# How a Nanobody Meets an Acetyltransferase: Strand, Helix and Loop

## The starting design and how it sat

The target was an N-acetyltransferase from Shewanella, and the shown sequence may be one domain of it. The binder was a nanobody. No laboratory test stood behind any of this: the structures and the effects on binding were all computed. Numbering ran sequentially along each chain, not by an antibody scheme.

Target sequence: MSSIQTQSKPYLFITINDDQVDFTSTFVPDNLRGQGFAEKLVRYGLSWAKAANLEVKASCWYVQKFL

Starting design: QVQLVESGGGLVQAGGSLRLSCAASGRTDSINYMGWFRQAQGKEREFVATILVDVGILYYTNSVKGRFTISRDDATNTVYLQMNSLKPEDTAIYYCAANVASEGPRVNRPYRYNYWGQGTQVTVSS

Folding the sequences together gives this model.
């Protein structure tokens, strides 16, 4: 019973399997929406994956917009 | 110097839940990321989950996706691993680990972690 919706902070979820990563979901609390937090997290995560030379998959529809 | 102390392990039936805690003390302001590894008898230590401190990015190994949740309490420098829907193959010693040297990109590699706890046993019976 994980409730991301009750958390007070934005979160980006990534799964790792060897040299591949999957950006699986992005969460922003309702009171923090509209401030660019999701975009900042996604761009940070993608920069991290690029630096690590990892193959990126995006199950999260929001992350797909940045690929 | 950083010290890590795990707690919360135990015996649980398959399908059950456990919550692991890892309290960090010492020079905790130098921690870049903290997470969990596990080692089953006769197997190599494997990555479970890591959280980037101060950045809301959560990393998981594929086999625990949807069942395990890593979180951090900002005030206490304590990291938690909520383990739901436990399976016998989750049986292992779970180790807390912390990186303080530099943010390396391969958070799923044990060599990236400078400090390790003593481990807490999780046993899942069928």
């Amino acid at each position: 019973m994980s409730s991301i919706q009750t958390q007070s902070k934005p979160y980006l979820f990534i799964t790792i399997n060897d040299d591949q990563v999957d950006f699986t979901s992005t969460f922003v609390p309702d009171n923090l929406r509209g401030q660019g937090f999701a975009e900042k997290l996604v761009r940070y995560g993608l920069s991290w994956a690029k630096a690590a030379n990892l193959e990126v998959k995006a199950s999260c529809w929001y992350v797909q917009k940045f690929l | 110097q950083v010290q890590l102390v795990e707690s919360g392990g135990g015996l649980v039936q398959a399908g059950g839940s456990l919550r692991l805690s890892c309290a960090a003390s010492g020079r905790t302001d130098s921690i870049n990321y903290m997470g969990w590894f596990r080692q089953a008898q006769g197997k190599e230590r494997e990555f479970v989950a890591t959280i980037l401190v101060d950045v809301g990015i959560l990393y998981y190994t594929n086999s625990v996706k949807g069942r395990f949740t890593i979180s951090r309490d900002d005030a206490t420098n304590t990291v938690y691993l909520q383990m739901n829907s436990l399976k016998p193959e989750d049986t292992a010693i779970y180790y807390c680990a912390a990186n303080v040297a530099s943010e390396g990109p391969r958070v799923n590699r044990p060599y990236r972690y400078n400090y390790w706890g003593q481990g807490t046993q999780v046993t899942v019976s069928s």

The starting nanobody leaned on the target with CDR2 and CDR3. In CDR2, Gly56 and Leu58 formed backbone-to-backbone hydrogen bonds with the target strand at Leu12 and Ile14. Leu58 packed against the target's Tyr11 and Phe13, Tyr59 against its Ile14, Ile16 and Trp48, and Ile57 against its Leu12, Ile14 and Tyr44. Leu52 and Val55 also met Tyr44, on a target helix. In CDR3, Pro105 lay against the target's Trp48 and Ala52, Arg106 formed a salt bridge with its Asp19, and Asn108 rested on its Ile16. This design was the first template, the running best against which each variant was compared.

## CDR2 and the far end of CDR3

The first variant carried I57F, Y59R and E103K, and it was predicted to bind far worse than the template, which stayed unchanged. Ile57 and Tyr59 had both covered nonpolar target surface, while Glu103 had no lasting contact. The model could not place the new side chains reliably, so there were no new contacts to read. One plausible reason was the charge of Arg59, a poor match for the target's Ile14, Ile16 and Trp48.

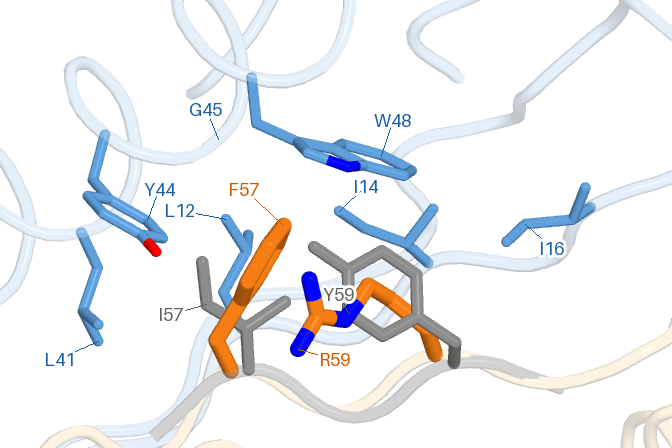
Close-up of I57F and Y59R near the target's Ile14, Ile16, Tyr44 and Trp48, with old side chains in gray, new ones in orange and target residues in blue. Each close-up shows one of several predicted models, with close polar atoms joined by dashes; the description keeps to bonds found in a majority of the models.

N108H was tried alone. It ranked higher than the template and was carried forward. Asn108 had packed against the target's Ile16, and His108 did the same, while the binder's Arg106 lost its packing against Leu54. The listed contacts did not explain the gain, but the credit belonged to this one mutation.

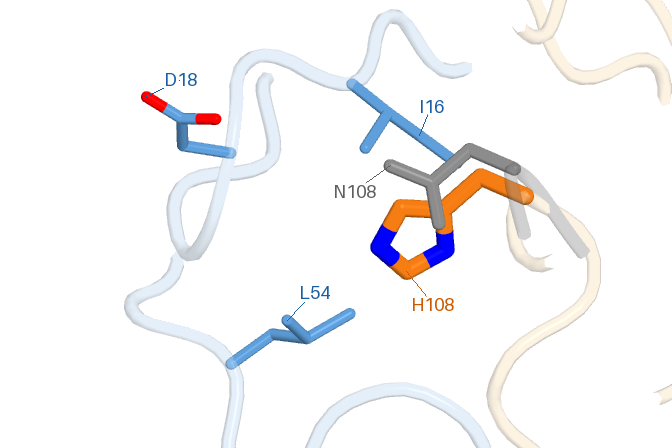
Close-up of N108H near the target's Ile16, Asp18 and Leu54.

D54N, also a single mutation, ranked about level with the template and was not kept. Neither Asp54 nor Asn54, in CDR2, held a lasting contact with the target. Elsewhere, the binder's His108 gained a hydrogen bond to the backbone of the target's Asp18. With the changed side chain making no contact of its own, a small effect was unsurprising.

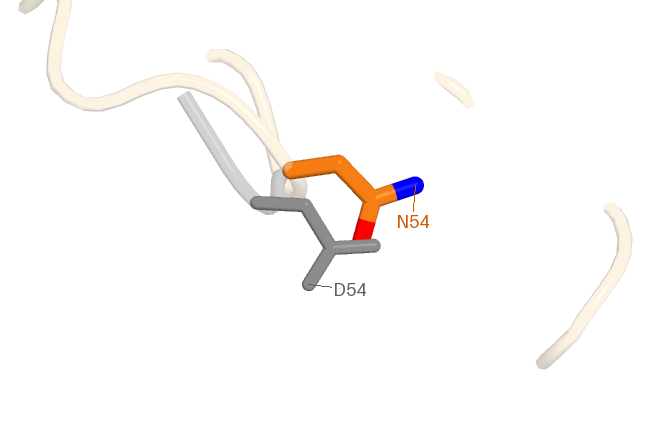
Close-up of D54N, where no target residue is close enough to be drawn.

The variant with G56M, Y59V and H108I was predicted to bind about as well as the template, which was retained. Met56 kept Gly56's backbone hydrogen bonding with the target's Leu12 and added packing against Lys9 and Tyr11. Val59 still met Ile14, Ile16 and Trp48, and Ile108 still met Ile16. The binder's Leu52 moved its packing from the target's Tyr44 to Trp48, which Val107 also reached. All three new side chains were nonpolar, which probably suited these largely nonpolar neighbors.

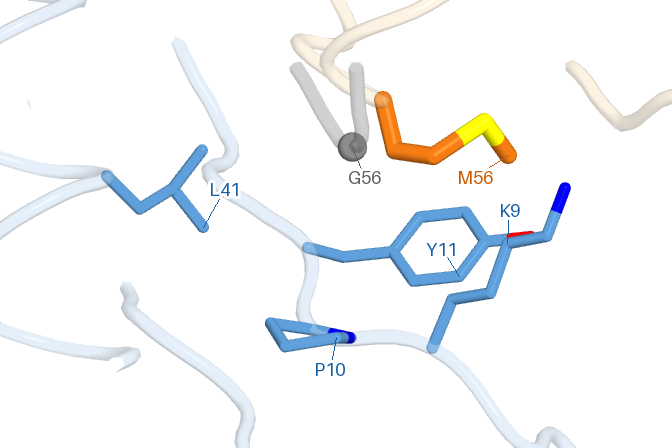
Close-up of G56M near the target's Lys9, Pro10, Tyr11 and Leu41.

## The strand contacts and the Trp48 side

L58I, E103T and R106K together made no clear difference to predicted binding, and the template stood. Ile58 reproduced every contact of Leu58: packing against the target's Tyr11 and Phe13, and backbone hydrogen bonds with Leu12 and Ile14. Thr103 lost Glu103's hydrogen bond to the target's Tyr44. Lys106 kept the packing against Ala52 but gave up Arg106's salt bridge with Asp19 and its hydrogen bond to the backbone of Ala52. The binder's Leu52 also lost its hold on Tyr44. Ile is close to Leu in size and polarity, which may be why position 58 tolerated it.

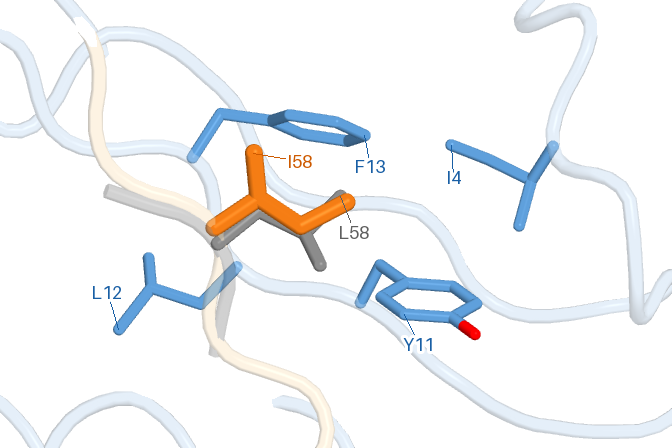
Close-up of L58I near the target's Ile4, Tyr11, Leu12 and Phe13.

G56S, H108Y and R109G came next, and this variant ranked far lower than the template, which did not change. Ser56 kept the backbone pairing with the target's Leu12, gained a hydrogen bond to the backbone of Pro10 and packed against Tyr11. Tyr108 reached Ile16, Trp48 and Leu54, more than His108 had. Arg109 had only grazed Asp19, and Gly109 held nothing. The binder's Thr69 even picked up the target's Gln5. The contacts did not explain so large a loss, a reminder that more contacts need not mean better predicted binding.

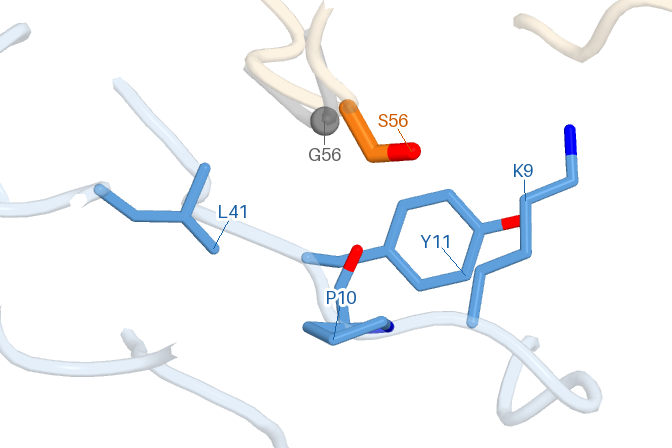
Close-up of G56S near the target's Lys9, Pro10, Tyr11 and Leu41.

L52F, L58F and R106I were combined in a variant predicted to bind worse, so none was kept. Phe52 only skimmed the target's Tyr44, where Leu52 had packed. Phe58 preserved Leu58's contacts with the strand. Ile106 kept Ala52 but lost the salt bridge with Asp19 and the hydrogen bond to Ala52's backbone, while Pro105 exchanged Ala52 for Trp48. Phe is bulkier than Leu and may have fitted less comfortably at position 58, though the contacts did not prove it.

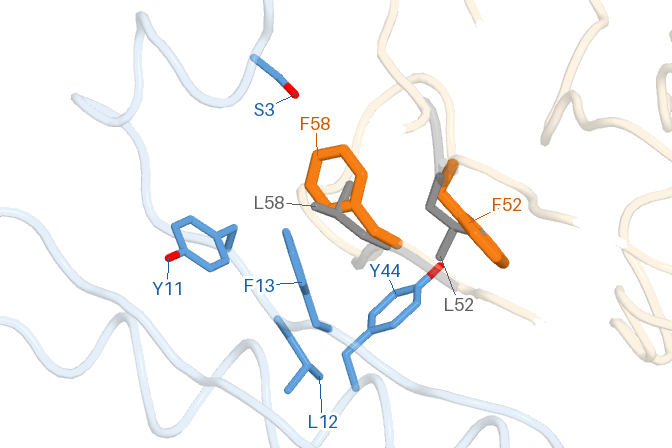
Close-up of L52F and L58F near the target's Ser3, Tyr11, Leu12, Phe13 and Tyr44.

P105Y, made alone, left the ranking about where it was, and Pro105 remained. Tyr105 kept the binder's backbone hydrogen bond to the target's Trp48 and the packing against Ala51 and Ala52, and added packing against Trp48. Arg106 gained a hydrogen bond to the backbone of Asn53 and His108 one to that of Asp18, but Leu52 lost Tyr44. These gains and losses may roughly have cancelled.

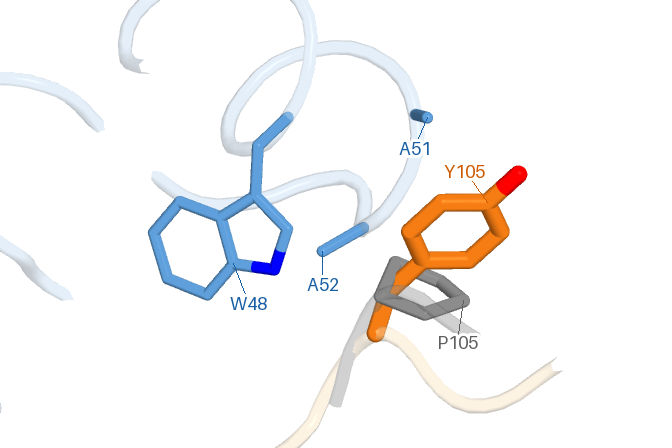
Close-up of P105Y near the target's Trp48, Ala51 and Ala52.

The variant joining G56D, L58V and R106I was predicted to weaken binding greatly, and the template was left alone. Asp56 formed a salt bridge with the target's Lys9, packed against Lys9 and Tyr11, and kept the backbone pairing with Leu12. Val58 retained Leu58's listed contacts. Ile106 merely brushed Trp48 and Ala52, without Arg106's polar contacts. The binder's Asn62 lost its backbone bond with Ile16, and Leu52 lost Tyr44. Val is smaller than Leu and may have filled the space at Tyr11 and Phe13 less well.

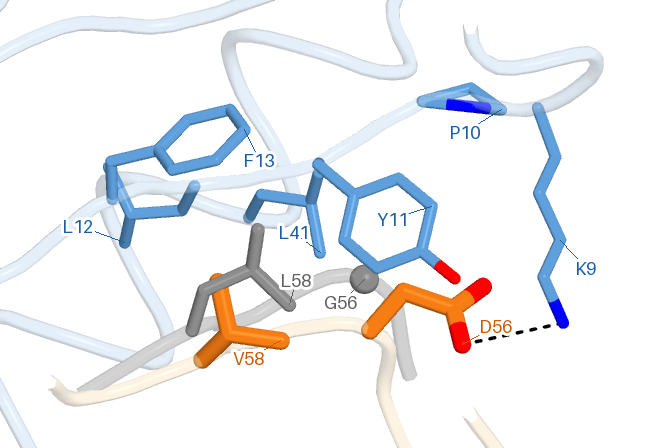
Close-up of G56D and L58V near the target's Lys9, Tyr11, Leu12 and Phe13.

## CDR2 against the target's helix

G56Q, I57L and L58E produced a variant that ranked far lower, and the template held. Before the change, Gly56 paired with the target's Leu12, Ile57 packed against Leu12, Ile14 and Tyr44, and Leu58 covered Tyr11 and Phe13. Afterward the model gave no dependable placement for the three residues. Glu58 put a negative charge where a nonpolar side chain had been, a likely, though unisolated, source of trouble.

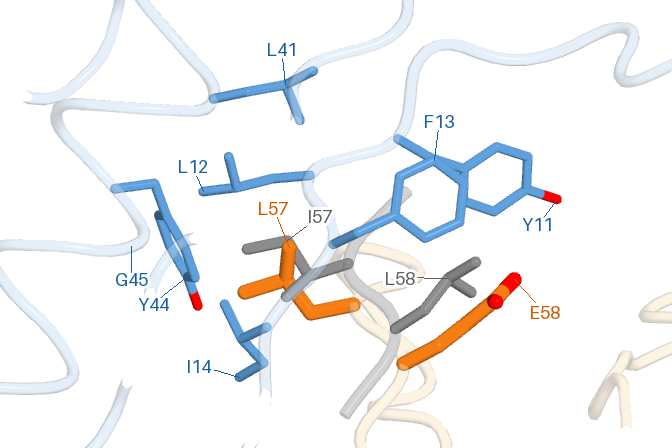
Close-up of I57L and L58E near the target's Tyr11, Phe13, Ile14 and Tyr44.

L52Y, V55L and R106L were made together. This variant was predicted to bind better, and all three mutations joined the template. Tyr52 packed against the target's Tyr44 as Leu52 had, and Leu55 touched both Leu41 and Tyr44 where Val55 had met only Tyr44. Leu106 held Ala52 but lost the salt bridge with Asp19 and the hydrogen bond to Ala52's backbone. The binder's Val107 gained Trp48. Larger side chains facing the helix may have helped, but the credit could not be divided.

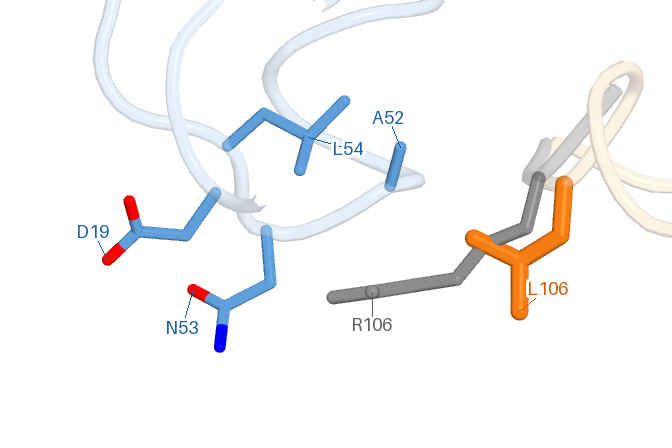
Close-up of R106L near the target's Asp19, Ala52, Asn53 and Leu54.

Y33M, G56D and L58V gave a variant predicted to bind far worse than the new template, which was kept. Tyr33, in CDR1, had only grazed the target's Tyr44, while Gly56 and Leu58 had held the strand. The model placed none of the three replacements with confidence, so the contacts offered no explanation.

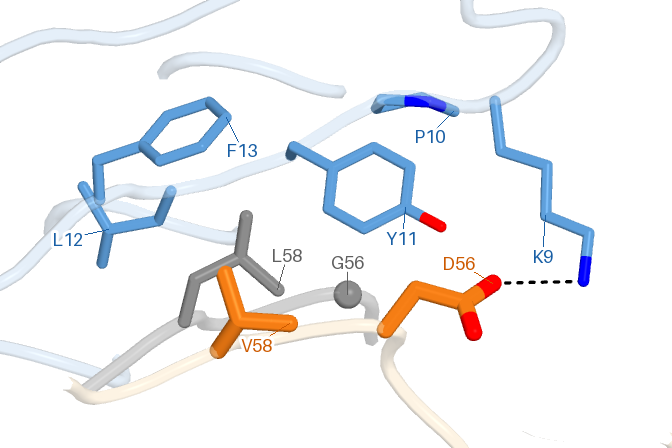
Close-up of G56D and L58V near the target's Lys9, Tyr11, Leu12 and Phe13.

## CDR3 beside the target's loops

With N99I, L106Q and R112E, the variant was predicted to bind better, and all three mutations were carried forward. Positions 99 and 112 had no lasting target contact before or after. Gln106 exchanged Leu106's packing against the target's Ala52 for a hydrogen bond to that residue's backbone and packing against Leu54. Tyr52 gained a hydrogen bond to Tyr44, His108 one to the backbone of Asp18, and Asn62 one to Thr15, though Asn62 lost its backbone bond with Ile16. Gln's polar side chain can form a hydrogen bond that Leu's cannot, a reasonable but unisolated explanation.

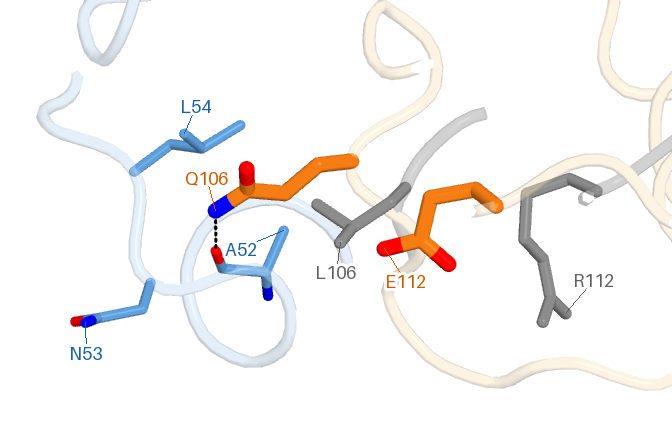
Close-up of L106Q and R112E near the target's Ala52, Asn53 and Leu54.

G56P, G104Y and R109K formed a variant that ranked lower, leaving the template as it was. Pro56 kept the pairing with the target's Leu12 and packed against Lys9 and Tyr11. Tyr104 packed against Tyr44, Ser47, Trp48 and Ala51, far more than Gly104 had touched. Lys109, however, held neither Asp18 nor Asp19, both of which Arg109 had engaged through salt bridges. The loss of those salt bridges may have outweighed the added packing.

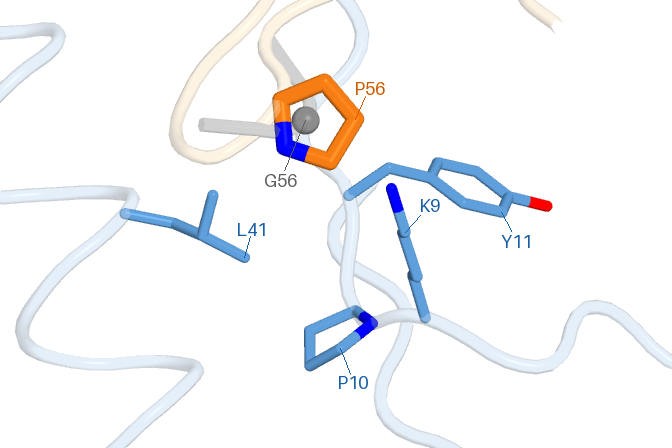
Close-up of G56P near the target's Lys9, Pro10, Tyr11 and Leu41.

G56E, L58F and Y59R were predicted to weaken binding as a group, and none was adopted. Glu56 gained a salt bridge with the target's Lys9 and packed against Lys9 and Tyr11. Phe58 kept Leu58's contacts, and Arg59 still lay against Ile14, Ile16 and Trp48. Elsewhere, Tyr60 lost Phe13, Asn62 its hydrogen bond to Thr15, and Gln106 its packing against Leu54. Arg's charge was probably less at home than Tyr's aromatic ring on that nonpolar surface.

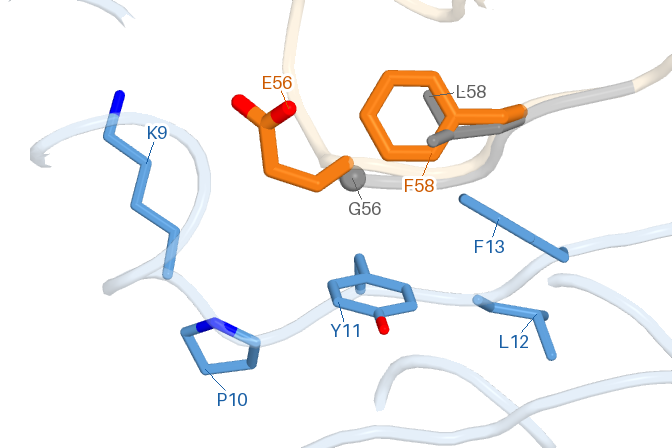
Close-up of G56E and L58F near the target's Lys9, Tyr11, Leu12 and Phe13.

Y52D, Q106R and H108D made a variant that ranked far below the template, which persisted. Asp52 only grazed the target's Tyr44, losing Tyr52's packing and hydrogen bond. Arg106 returned to Ala52 but gave up Leu54 and the hydrogen bond to Ala52's backbone. Asp108 kept Ile16 alone, and the binder's Arg109 lost its salt bridges with Asp18 and Asp19. A negative charge at position 108 was probably unwelcome near those acidic target residues.

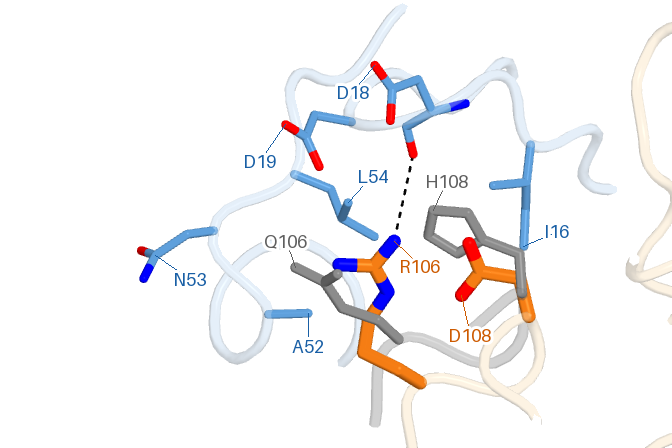
Close-up of Q106R and H108D near the target's Ile16, Asp18, Asp19, Ala52 and Leu54.

L55R, I57M and H108L were predicted to make binding far worse, and the template was again unchanged. Arg55 still packed against the target's Tyr44. Met57 kept Leu12 and Tyr44 but traded Ile14 for Gly45. Leu108 held Ile16 but lost Asp18 and Leu54. Leu's nonpolar side chain could not replace His108's hydrogen bond to the backbone of Asp18, which may have contributed.

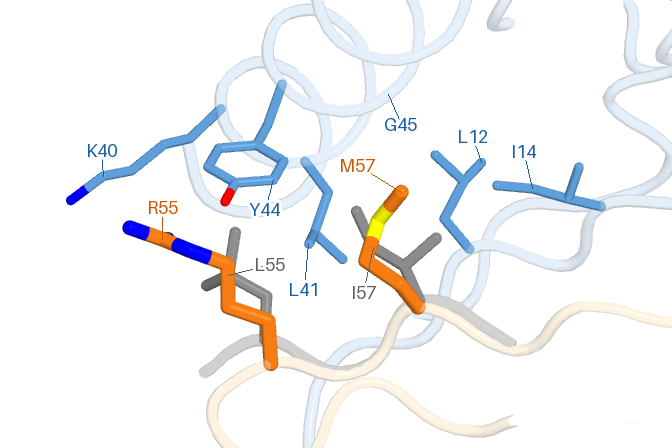
Close-up of L55R and I57M near the target's Leu12, Ile14, Lys40, Leu41 and Tyr44.

## The best design

The best design carried L52Y, V55L, N99I, R106Q, N108H and R112E relative to the start, and it was predicted to bind far better than the starting nanobody.

Best design: QVQLVESGGGLVQAGGSLRLSCAASGRTDSINYMGWFRQAQGKEREFVATIYVDLGILYYTNSVKGRFTISRDDATNTVYLQMNSLKPEDTAIYYCAAIVASEGPQVHRPYEYNYWGQGTQVTVSS

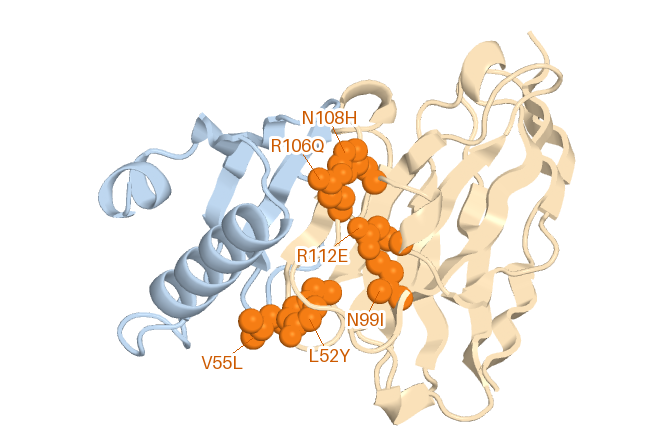
The whole final complex, with the target in pale blue, the binder in pale orange and the side chains that differ from the start as orange spheres.

## What this target wants from a binder

The predictions favored a CDR2 that paired with the target strand and covered it with nonpolar and aromatic side chains. At position 58, Leu was the reference and Ile the only replacement that cost nothing clear; Phe, Val and Glu appeared only in variants that ranked lower. Ile57 was best left alone on the same evidence. At position 59, Tyr was favored and Val tolerated, while both variants with Arg fell. Gly56 was safest unchanged: Met came through level, but Ser, Asp, Gln, Pro and Glu all sat in losing groups, even when Asp or Glu gained a salt bridge with the target's Lys9. These mutations came in company, so each verdict stayed provisional.

Facing the target's Tyr44, the predictions favored Tyr52 and Leu55, with charged replacements best avoided. In CDR3, His108 was the clearest single preference, having beaten Asn on its own. Gln106 belonged to the best design, though position 106 gave mixed results across its variants. Arg109 was worth keeping for its salt bridges with the target's Asp18 and Asp19, and an added negative charge nearby was best avoided. Above all, contact lists were an imperfect guide: several variants gained contacts and still ranked lower.